Target, a xylose isomerase-like TIM barrel domain-containing protein: MTLVDRIGFDAGGAKLEDSLETAIAHGFHYLDFSAECGPNRLDSWSPERANTVREICSRNDIHVSLHTSSGVNIAEVAPFVGDGVDQYLRGYVDLARLLDCHGVVVHGGYHFSSQLEARKTASVERLKRAVAYAEGQGVVLLLENLNFEPNDAEVHYLAHTVDECRLYFDAIPSAHLGWAFTVNHANLVPEGINGFLDAFGVDRIGEVRLADNLGDREVHLKPGQGNIDFQAMFSHLESSGYQKFYTMAFGSLEDKLEAREAFGEYRV

Starting nanobody, numbered sequentially along the chain: QVQLQESGGGLVQAGGSLRLSCAASGNKLGLIYIGWYRQAPGKEREFVAAILGEGLITYADSVKGRFTISRDNAKNTVYLQMNSLKPEDTAVYYCASDSPIYWGQGTQVTVSS

Co-folded model of the target and the binder:
Amino acid sequence: MTLVDRIGFDAGGAKLEDSLETAIAHGFHYLDFSAECGPNRLDSWSPERANTVREICSRNDIHVSLHTSSGVNIAEVAPFVGDGVDQYLRGYVDLARLLDCHGVVVHGGYHFSSQLEARKTASVERLKRAVAYAEGQGVVLLLENLNFEPNDAEVHYLAHTVDECRLYFDAIPSAHLGWAFTVNHANLVPEGINGFLDAFGVDRIGEVRLADNLGDREVHLKPGQGNIDFQAMFSHLESSGYQKFYTMAFGSLEDKLEAREAFGEYRV
Amino acid sequence: QVQLQESGGGLVQAGGSLRLSCAASGNKLGLIYIGWYRQAPGKEREFVAAILGEGLITYADSVKGRFTISRDNAKNTVYLQMNSLKPEDTAVYYCASDSPIYWGQGTQVTVSS
Repeated sequence: MTLVDRIGFDAGGAKLEDSLETAIAHGFHYLDFSAECGPNRLDSWSPERANTVREICSRNDIHVSLHTSSGVNIAEVAPFVGDGVDQYLRGYVDLARLLDCHGVVVHGGYHFSSQLEARKTASVERLKRAVAYAEGQGVVLLLENLNFEPNDAEVHYLAHTVDECRLYFDAIPSAHLGWAFTVNHANLVPEGINGFLDAFGVDRIGEVRLADNLGDREVHLKPGQGNIDFQAMFSHLESSGYQKFYTMAFGSLEDKLEAREAFGEYRV
Repeated sequence: QVQLQESGGGLVQAGGSLRLSCAASGNKLGLIYIGWYRQAPGKEREFVAAILGEGLITYADSVKGRFTISRDNAKNTVYLQMNSLKPEDTAVYYCASDSPIYWGQGTQVTVSS
């Protein structure tokens, strides 16, 4: 596969079969999608539907990943609610097994500027349990480095710095815990894109998520509208031996098609 | 993409050893995910061992302490050293790469009592 063949898109909550049609029509070989609600909801999958999706993907050389919701807090500490979060993660792993997914992007959760250590512990222990379950199913979870939030935000994400991501990777030394590297999130912290790559390398990365920003807050701008040097970022990843997928997480389909063409002109 | 070929299977007595190899062609494996899975007749495929990067290694409980996975990047090959083999280890062994997306054809391991 060329670099361009490895650049896919975030399909979100759109019906997966419709997103696969889009991928076929425009020569994409990768996408990620959400199973939170609507037509892809975790509890809506029959064996027949799953067989159809696997057949479409196999026939067209399309790979898919799941992306869990930021609204479901794996750092949950409340009784009963936490058990539901464990079940939610297992549900995503089960669907990933059913669809032969490349991976499942997961968040480290969040806190309300309180109970930080308890929430870190809950998050790490819950992810450890989810990874153990995923090991048995042959599924890889991809911890996403999350975005910085300003001091006055209602929630603050865990796993948004190199040190916080390292906490998870050190606590869970498993081949079934990889990394969803979100470059726009890295651009919001002092470590930056290069600081994350220096800390973790590329071998753990299962998906690189692409959007632009100005380094000051979480937005999903088109490449070129912020300050991320995408040419340098692609060159760094590719020269380091990265061979997996990129996901465009910005704009309309037309914006994504334009960006993919521009990325294809890069010297990497 | 990566093409994977398993070798090293065969017939062995219980208590014996085998070393399986997973050789890649097409692209270099680098330090990507390589996993070993096995499937016995009439059973579902099950995880055996995996390696990611230079040394992130996971074993299934049933093989821990008896099996060792290793990587030789110069030869673009991942190995599964299987010691103290039991009849229950009899299966077709598959290697898989890239979380795991690409699969080899499999190699038969038969452990006689």

All structures and outcomes here were computed from models of the binding interface, not measured.

## Position 32

Changing I to L at position 32, in CDR1, was predicted to strengthen binding greatly. The starting nanobody had no reliable placement, whereas the variant settled with L32 against the target's R204 and I205. Leucine branches farther from the backbone than isoleucine, which may have suited this pocket better. The variant became the current lead.

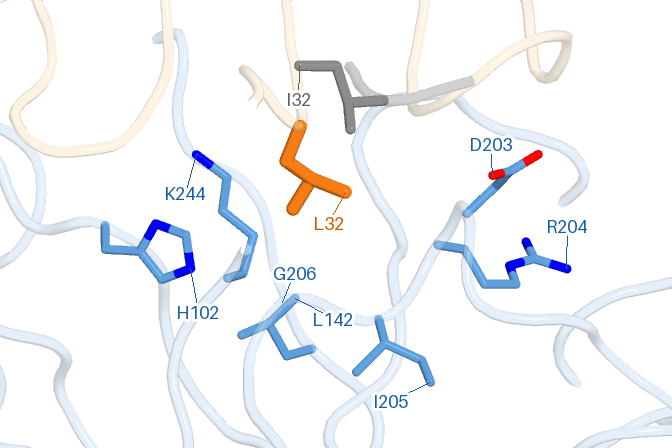
I to L at position 32 near the target's R204 and I205, with the old side chain gray, the new one orange and target residues blue. Each close-up shows one of several predicted models, with close polar atoms joined by dashes; the text counts only contacts that most of the models share.

## Positions 51 and 99

Combining I to P at position 51 with S to D at position 99 scored far below the current lead. I51 in CDR2 had grazed the target's A175, and S99 in CDR3 had hydrogen-bonded to its H63. The variant could not be placed reliably. Proline may have distorted the backbone, or aspartate may have been repelled by the target's D100.

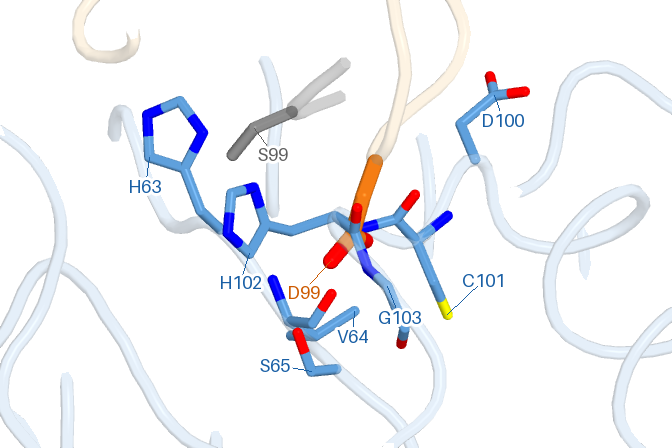
S to D at position 99, overlaid on the earlier pose near the target's H63 and D100.

## Position 33, leucine

Y to L at position 33 was predicted to destabilize the complex severely. Y33 in CDR1 had rested against the target's V140, A175 and H176 and hydrogen-bonded to H176. The nanobody relocated, putting L33 against the target's S46, P47 and L98. Leucine, lacking both ring and hydroxyl, apparently could not hold the original site.

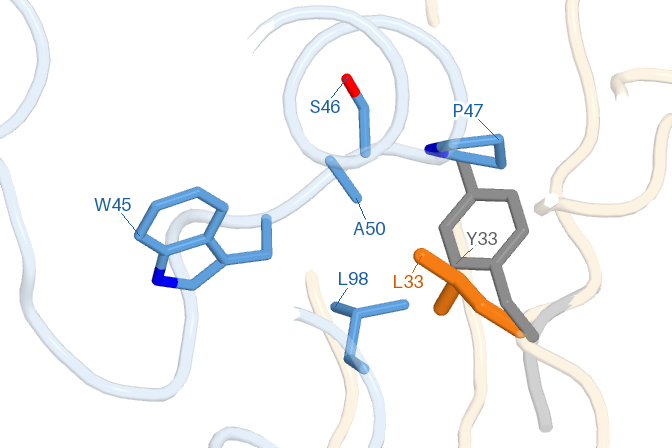
Y to L at position 33 near the target's S46, P47 and L98, with the old binder overlaid on the new pose.

## Position 52

Predicted binding weakened sharply with L to Y at position 52. This CDR2 leucine had nestled against the target's A175 and R204, but the tyrosine variant had no dependable binding mode. The longer, rigid side chain was probably too large for that space.

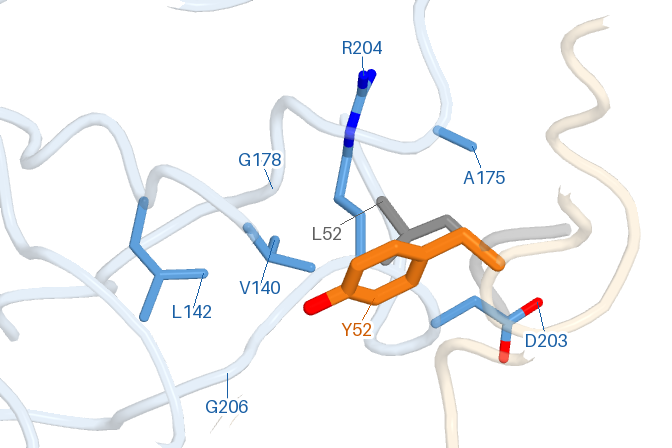
L to Y at position 52, overlaid on the earlier pose near the target's A175 and R204.

## Positions 29 and 100

A variant with L to S at position 29 and P to F at position 100 scored far below the current lead. L29 in CDR1 had packed against the target's M1, R6 and F245, while serine only brushed Q243. In CDR3, proline's packing on the target's H63 gave way to phenylalanine's faint contact with D100 and G138. The binder's L32, D98 and W103 also lost contacts, suggesting a broad disturbance that could not be assigned to either mutation.

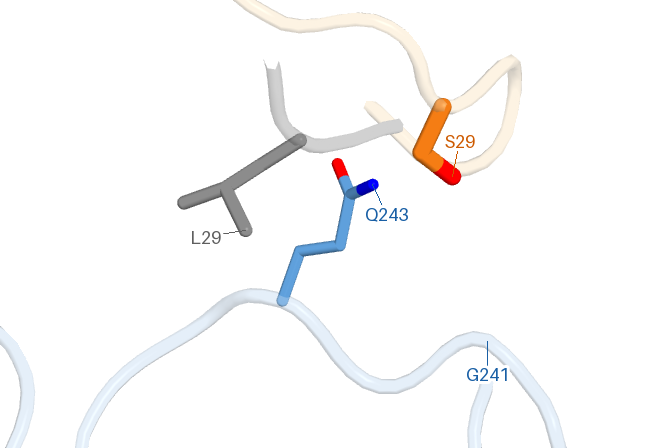
L to S at position 29 near the target's G241 and Q243, with the old binder overlaid on the new pose.

## Position 58

Replacing T with L at position 58, in CDR2, was predicted to weaken binding substantially. Threonine had hydrogen-bonded to the backbone of the target's A175. Leucine's side chain cannot make that bond, which may explain why no convincing pose emerged.

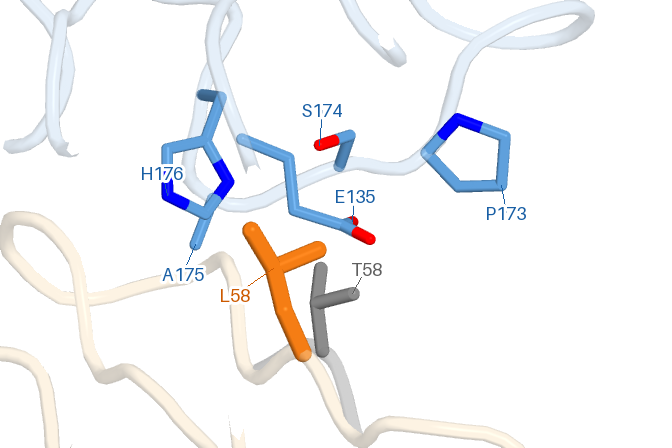
T to L at position 58, overlaid on the earlier pose near the target's S174 and A175.

## Position 33, phenylalanine

Y to F at position 33 scored far below the current lead and left the nanobody's placement uncertain. Phenylalanine retained a ring that could cover the target's V140 and A175, removing only the hydroxyl. This suggested that the hydrogen bond to the target's H176 mattered and that hydrophobic packing alone was insufficient.

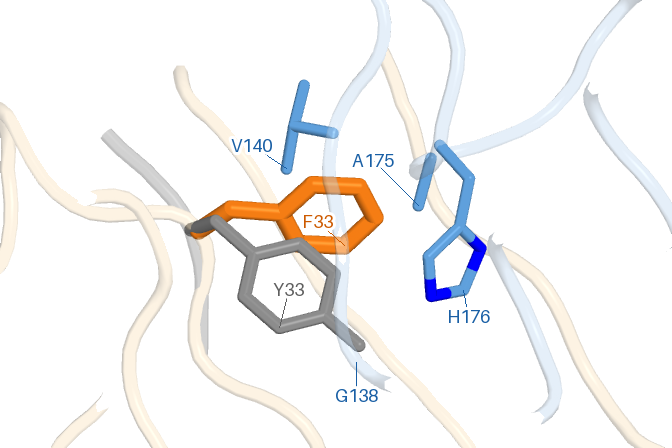
Y to F at position 33, overlaid on the earlier pose near the target's V140, A175 and H176.

## Position 57

The mutation I to F at position 57 was predicted to destabilize the complex markedly, and no trustworthy pose remained. This CDR2 isoleucine had only skimmed the target's P173, so the contacts did not explain the loss.

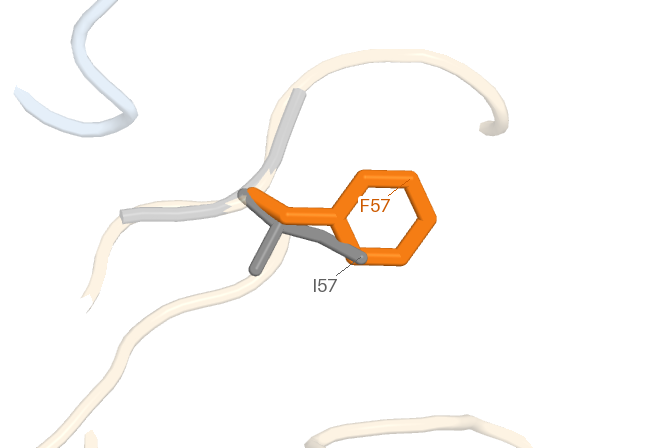
I to F at position 57, overlaid on the earlier pose, with no target residue close enough to draw.

## Positions 33 and 101

Together, Y to A at position 33 and I to G at position 101 greatly weakened predicted binding, leaving no well-defined complex. They removed the tyrosine that engaged the target's H176 and the CDR3 isoleucine that lay against its D100 and C101. The earlier results at position 33 suggested that losing tyrosine could have been enough.

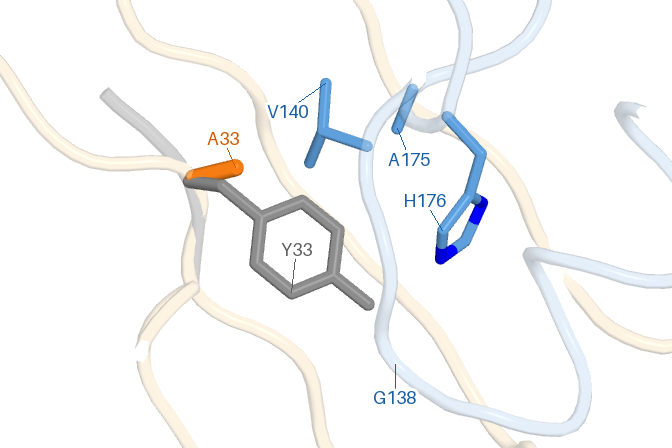
Y to A at position 33, overlaid on the earlier pose near the target's V140 and H176.

## Position 31

With L to E at position 31, in CDR1, the variant scored far below the current lead and had no credible placement. Leucine had made only glancing contact with the target's K244. Glutamate might have paired with that lysine, so the contacts offered no clear explanation.

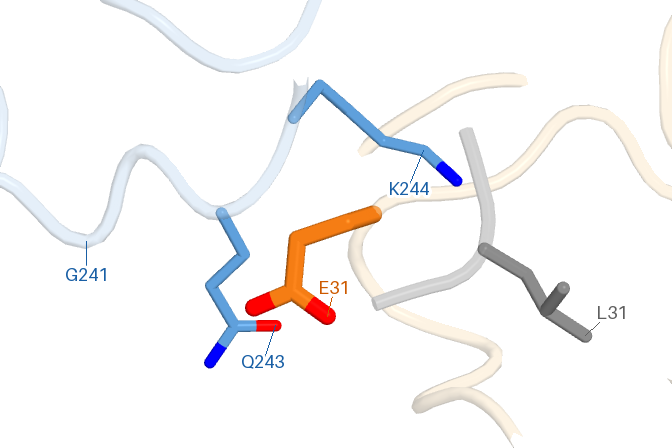
L to E at position 31, overlaid on the earlier pose near the target's Q243 and K244.

## Positions 98 and 101

D to N at position 98 and I to R at position 101, both in CDR3, were together predicted to stabilize the complex. Aspartate had hydrogen-bonded to the target's H102 and formed a salt bridge with K244. Asparagine gave up the bridge but bonded to both the side chain and backbone of H102. Isoleucine's packing on the target's D100 and C101 was replaced by arginine's salt bridge with D100 and packing on G138.

The binder's L29, G30 and L32 gained contacts around the target's H63 and H102, while L32 left R204 and the binder's Y37 lost G138 and H176. Better charge matching near the target's D100 may have helped, though neither mutation was tested alone. Both were carried forward in the current lead.

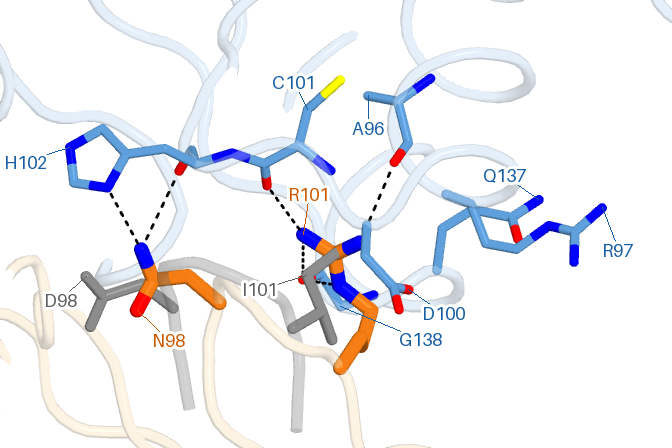
D to N at position 98 and I to R at position 101 near the target's D100, H102 and G138.

## Positions 29 and 55

Pairing L to G at position 29 with G to L at position 55 was predicted to weaken binding drastically. L29 had packed against the target's R6, H29 and F245, with a backbone hydrogen bond to H63, while glycine kept no lasting contact. Position 55 in CDR2, previously unengaged, met the target's L42 and Q87 in a different pose. Either glycine swap could have altered a loop's shape.

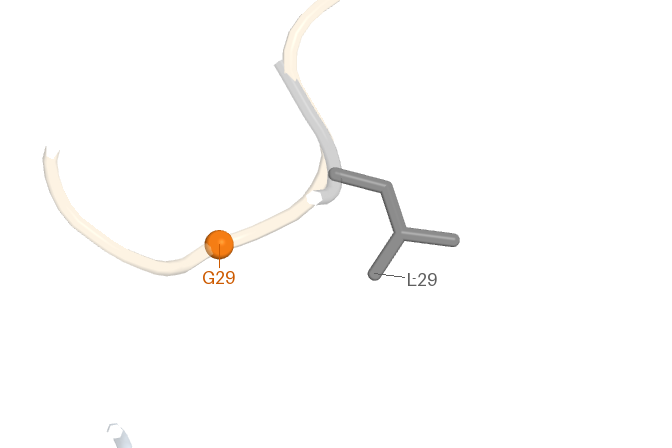
L to G at position 29, with the old binder overlaid on the new pose and no target residue close enough to draw.

## Position 29

On its own, L to S at position 29 scored about level with the current lead and was not kept. Serine traded leucine's contacts for packing on the target's M1 and a hydrogen bond to its backbone. Neighboring contacts rearranged, with the binder's G30 bonding to Q243 instead of H102. Leucine thus appeared dispensable, casting suspicion on F100 in the earlier pairing, although that variant had a different CDR3 background.

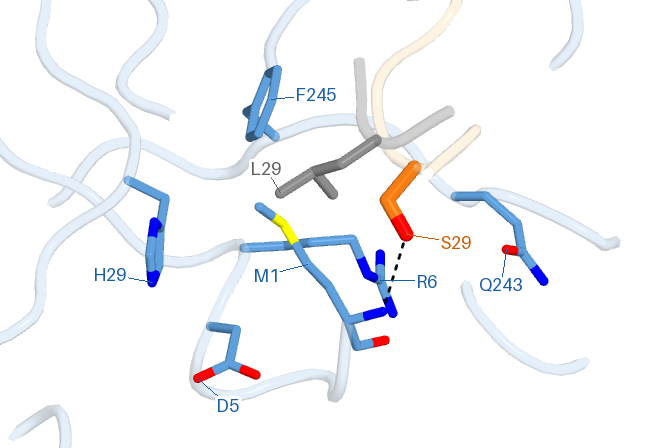
L to S at position 29 near the target's M1, R6 and F245.

## Position 30

G to T at position 30, in CDR1, scored below the current lead. Glycine's backbone had hydrogen-bonded to the target's H102, but threonine made no persistent contact. The pose shifted, and the binder's N27 and L29 lost their bonds to the target's D61 and H63, despite new contacts elsewhere. A branched side chain may have disfavored the loop shape that glycine allowed.

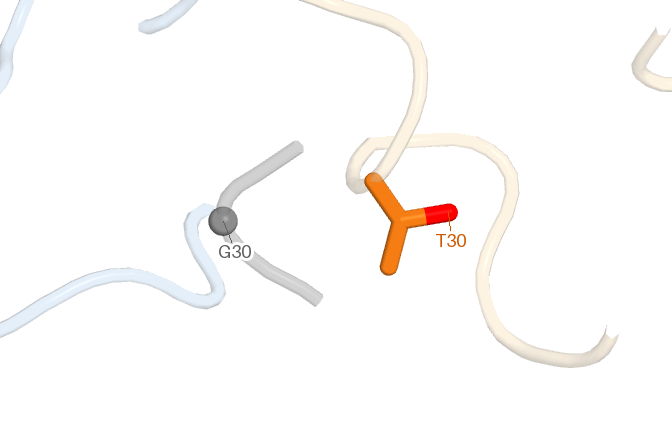
G to T at position 30, with the old binder overlaid on the new pose and no target residue close enough to draw.

## Position 54

A large loss of predicted stability followed E to G at position 54, in CDR2. Glutamate had packed against the target's D203 despite their like charges, whereas glycine hardly reached it. The nanobody shifted, gaining a salt bridge from its E44 to the target's R97 but losing CDR1 hydrogen bonds to D61, H63 and H102. Glutamate's packing or firmer backbone may have helped hold the pose.

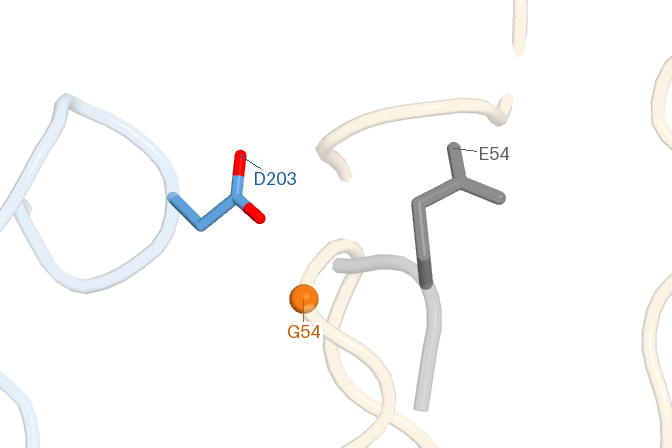
E to G at position 54 near the target's D203, with the old binder overlaid on the new pose.

## Position 100

Changing P to G at position 100 was predicted to strengthen binding. Proline had lightly contacted the target's D100, and glycine was similarly peripheral, near R97, D100 and Q137. The binder's Y33 and L56 gained packing on the target's G138 and R204, although L29 and G30 lost backbone bonds and framework R45 approached the target's like-charged R97. Added flexibility may have let CDR3 settle more favorably. This variant became the current lead.

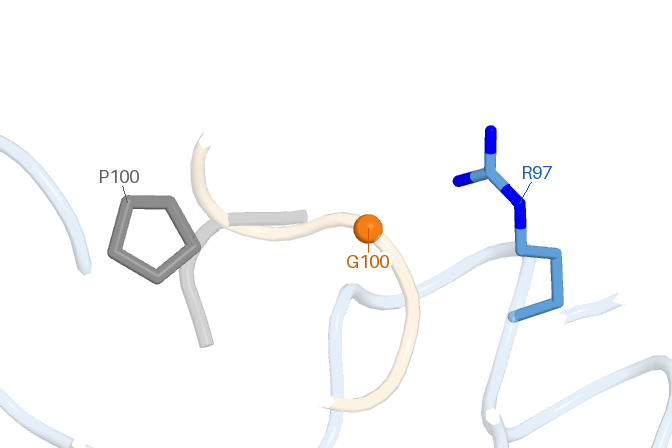
P to G at position 100 near the target's R97, with the old binder overlaid on the new pose.

## Positions 50 and 102

The variant carrying A to V at position 50 and Y to G at position 102 scored far below the current lead, with no secure pose. A50 in CDR2 had just reached the target's A175 and H176, and Y102 in CDR3 its H63. These light contacts did not explain the result or distinguish between the mutations.

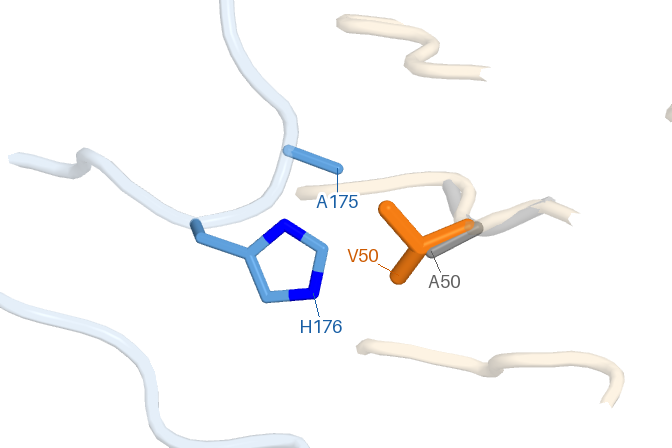
A to V at position 50, overlaid on the earlier pose near the target's A175 and H176.

## The final design

The best design carried L32, N98, G100 and R101. It scored far above the start and had a confidently predicted interface.

Final sequence: QVQLQESGGGLVQAGGSLRLSCAASGNKLGLLYIGWYRQAPGKEREFVAAILGEGLITYADSVKGRFTISRDNAKNTVYLQMNSLKPEDTAVYYCASNSGRYWGQGTQVTVSS

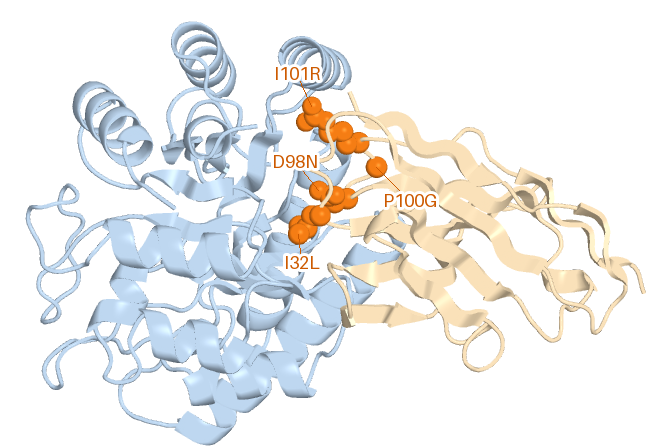
The whole final complex, with the target pale blue, the binder pale orange and side chains that differ from the start as orange spheres.

## What the target wants

The predictions favored a binder that covered the target's V140, A175 and H176 with both packing and hydrogen bonds. That meant tyrosine at binder position 33 for H176, a small hydroxyl-bearing residue at 58 for S174 and A175, and a leucine-sized side chain at 52 against V140, A175 and R204. They also favored leucine at 32, which ended up among the target's H102, V140, G206 and K244, and retaining glutamate at 54 beside D203.

Around the target's H63 and D100 to H102, the models preferred a polar, flexible CDR3. N98 bonded to H102, S99 to the backbone of C101, and G100 probably supplied freedom of movement. R101, favored together with N98, ended up packing on D100 and hydrogen-bonding to H63 and the backbone of C57 and I62.

Position 29 tolerated serine. The predictions argued against losing the hydroxyl at 33 or 58, adding bulk at 30, 52 or 57, placing glutamate at 31, or trimming 54 to glycine. Light contact with the target did not make a position safe to mutate.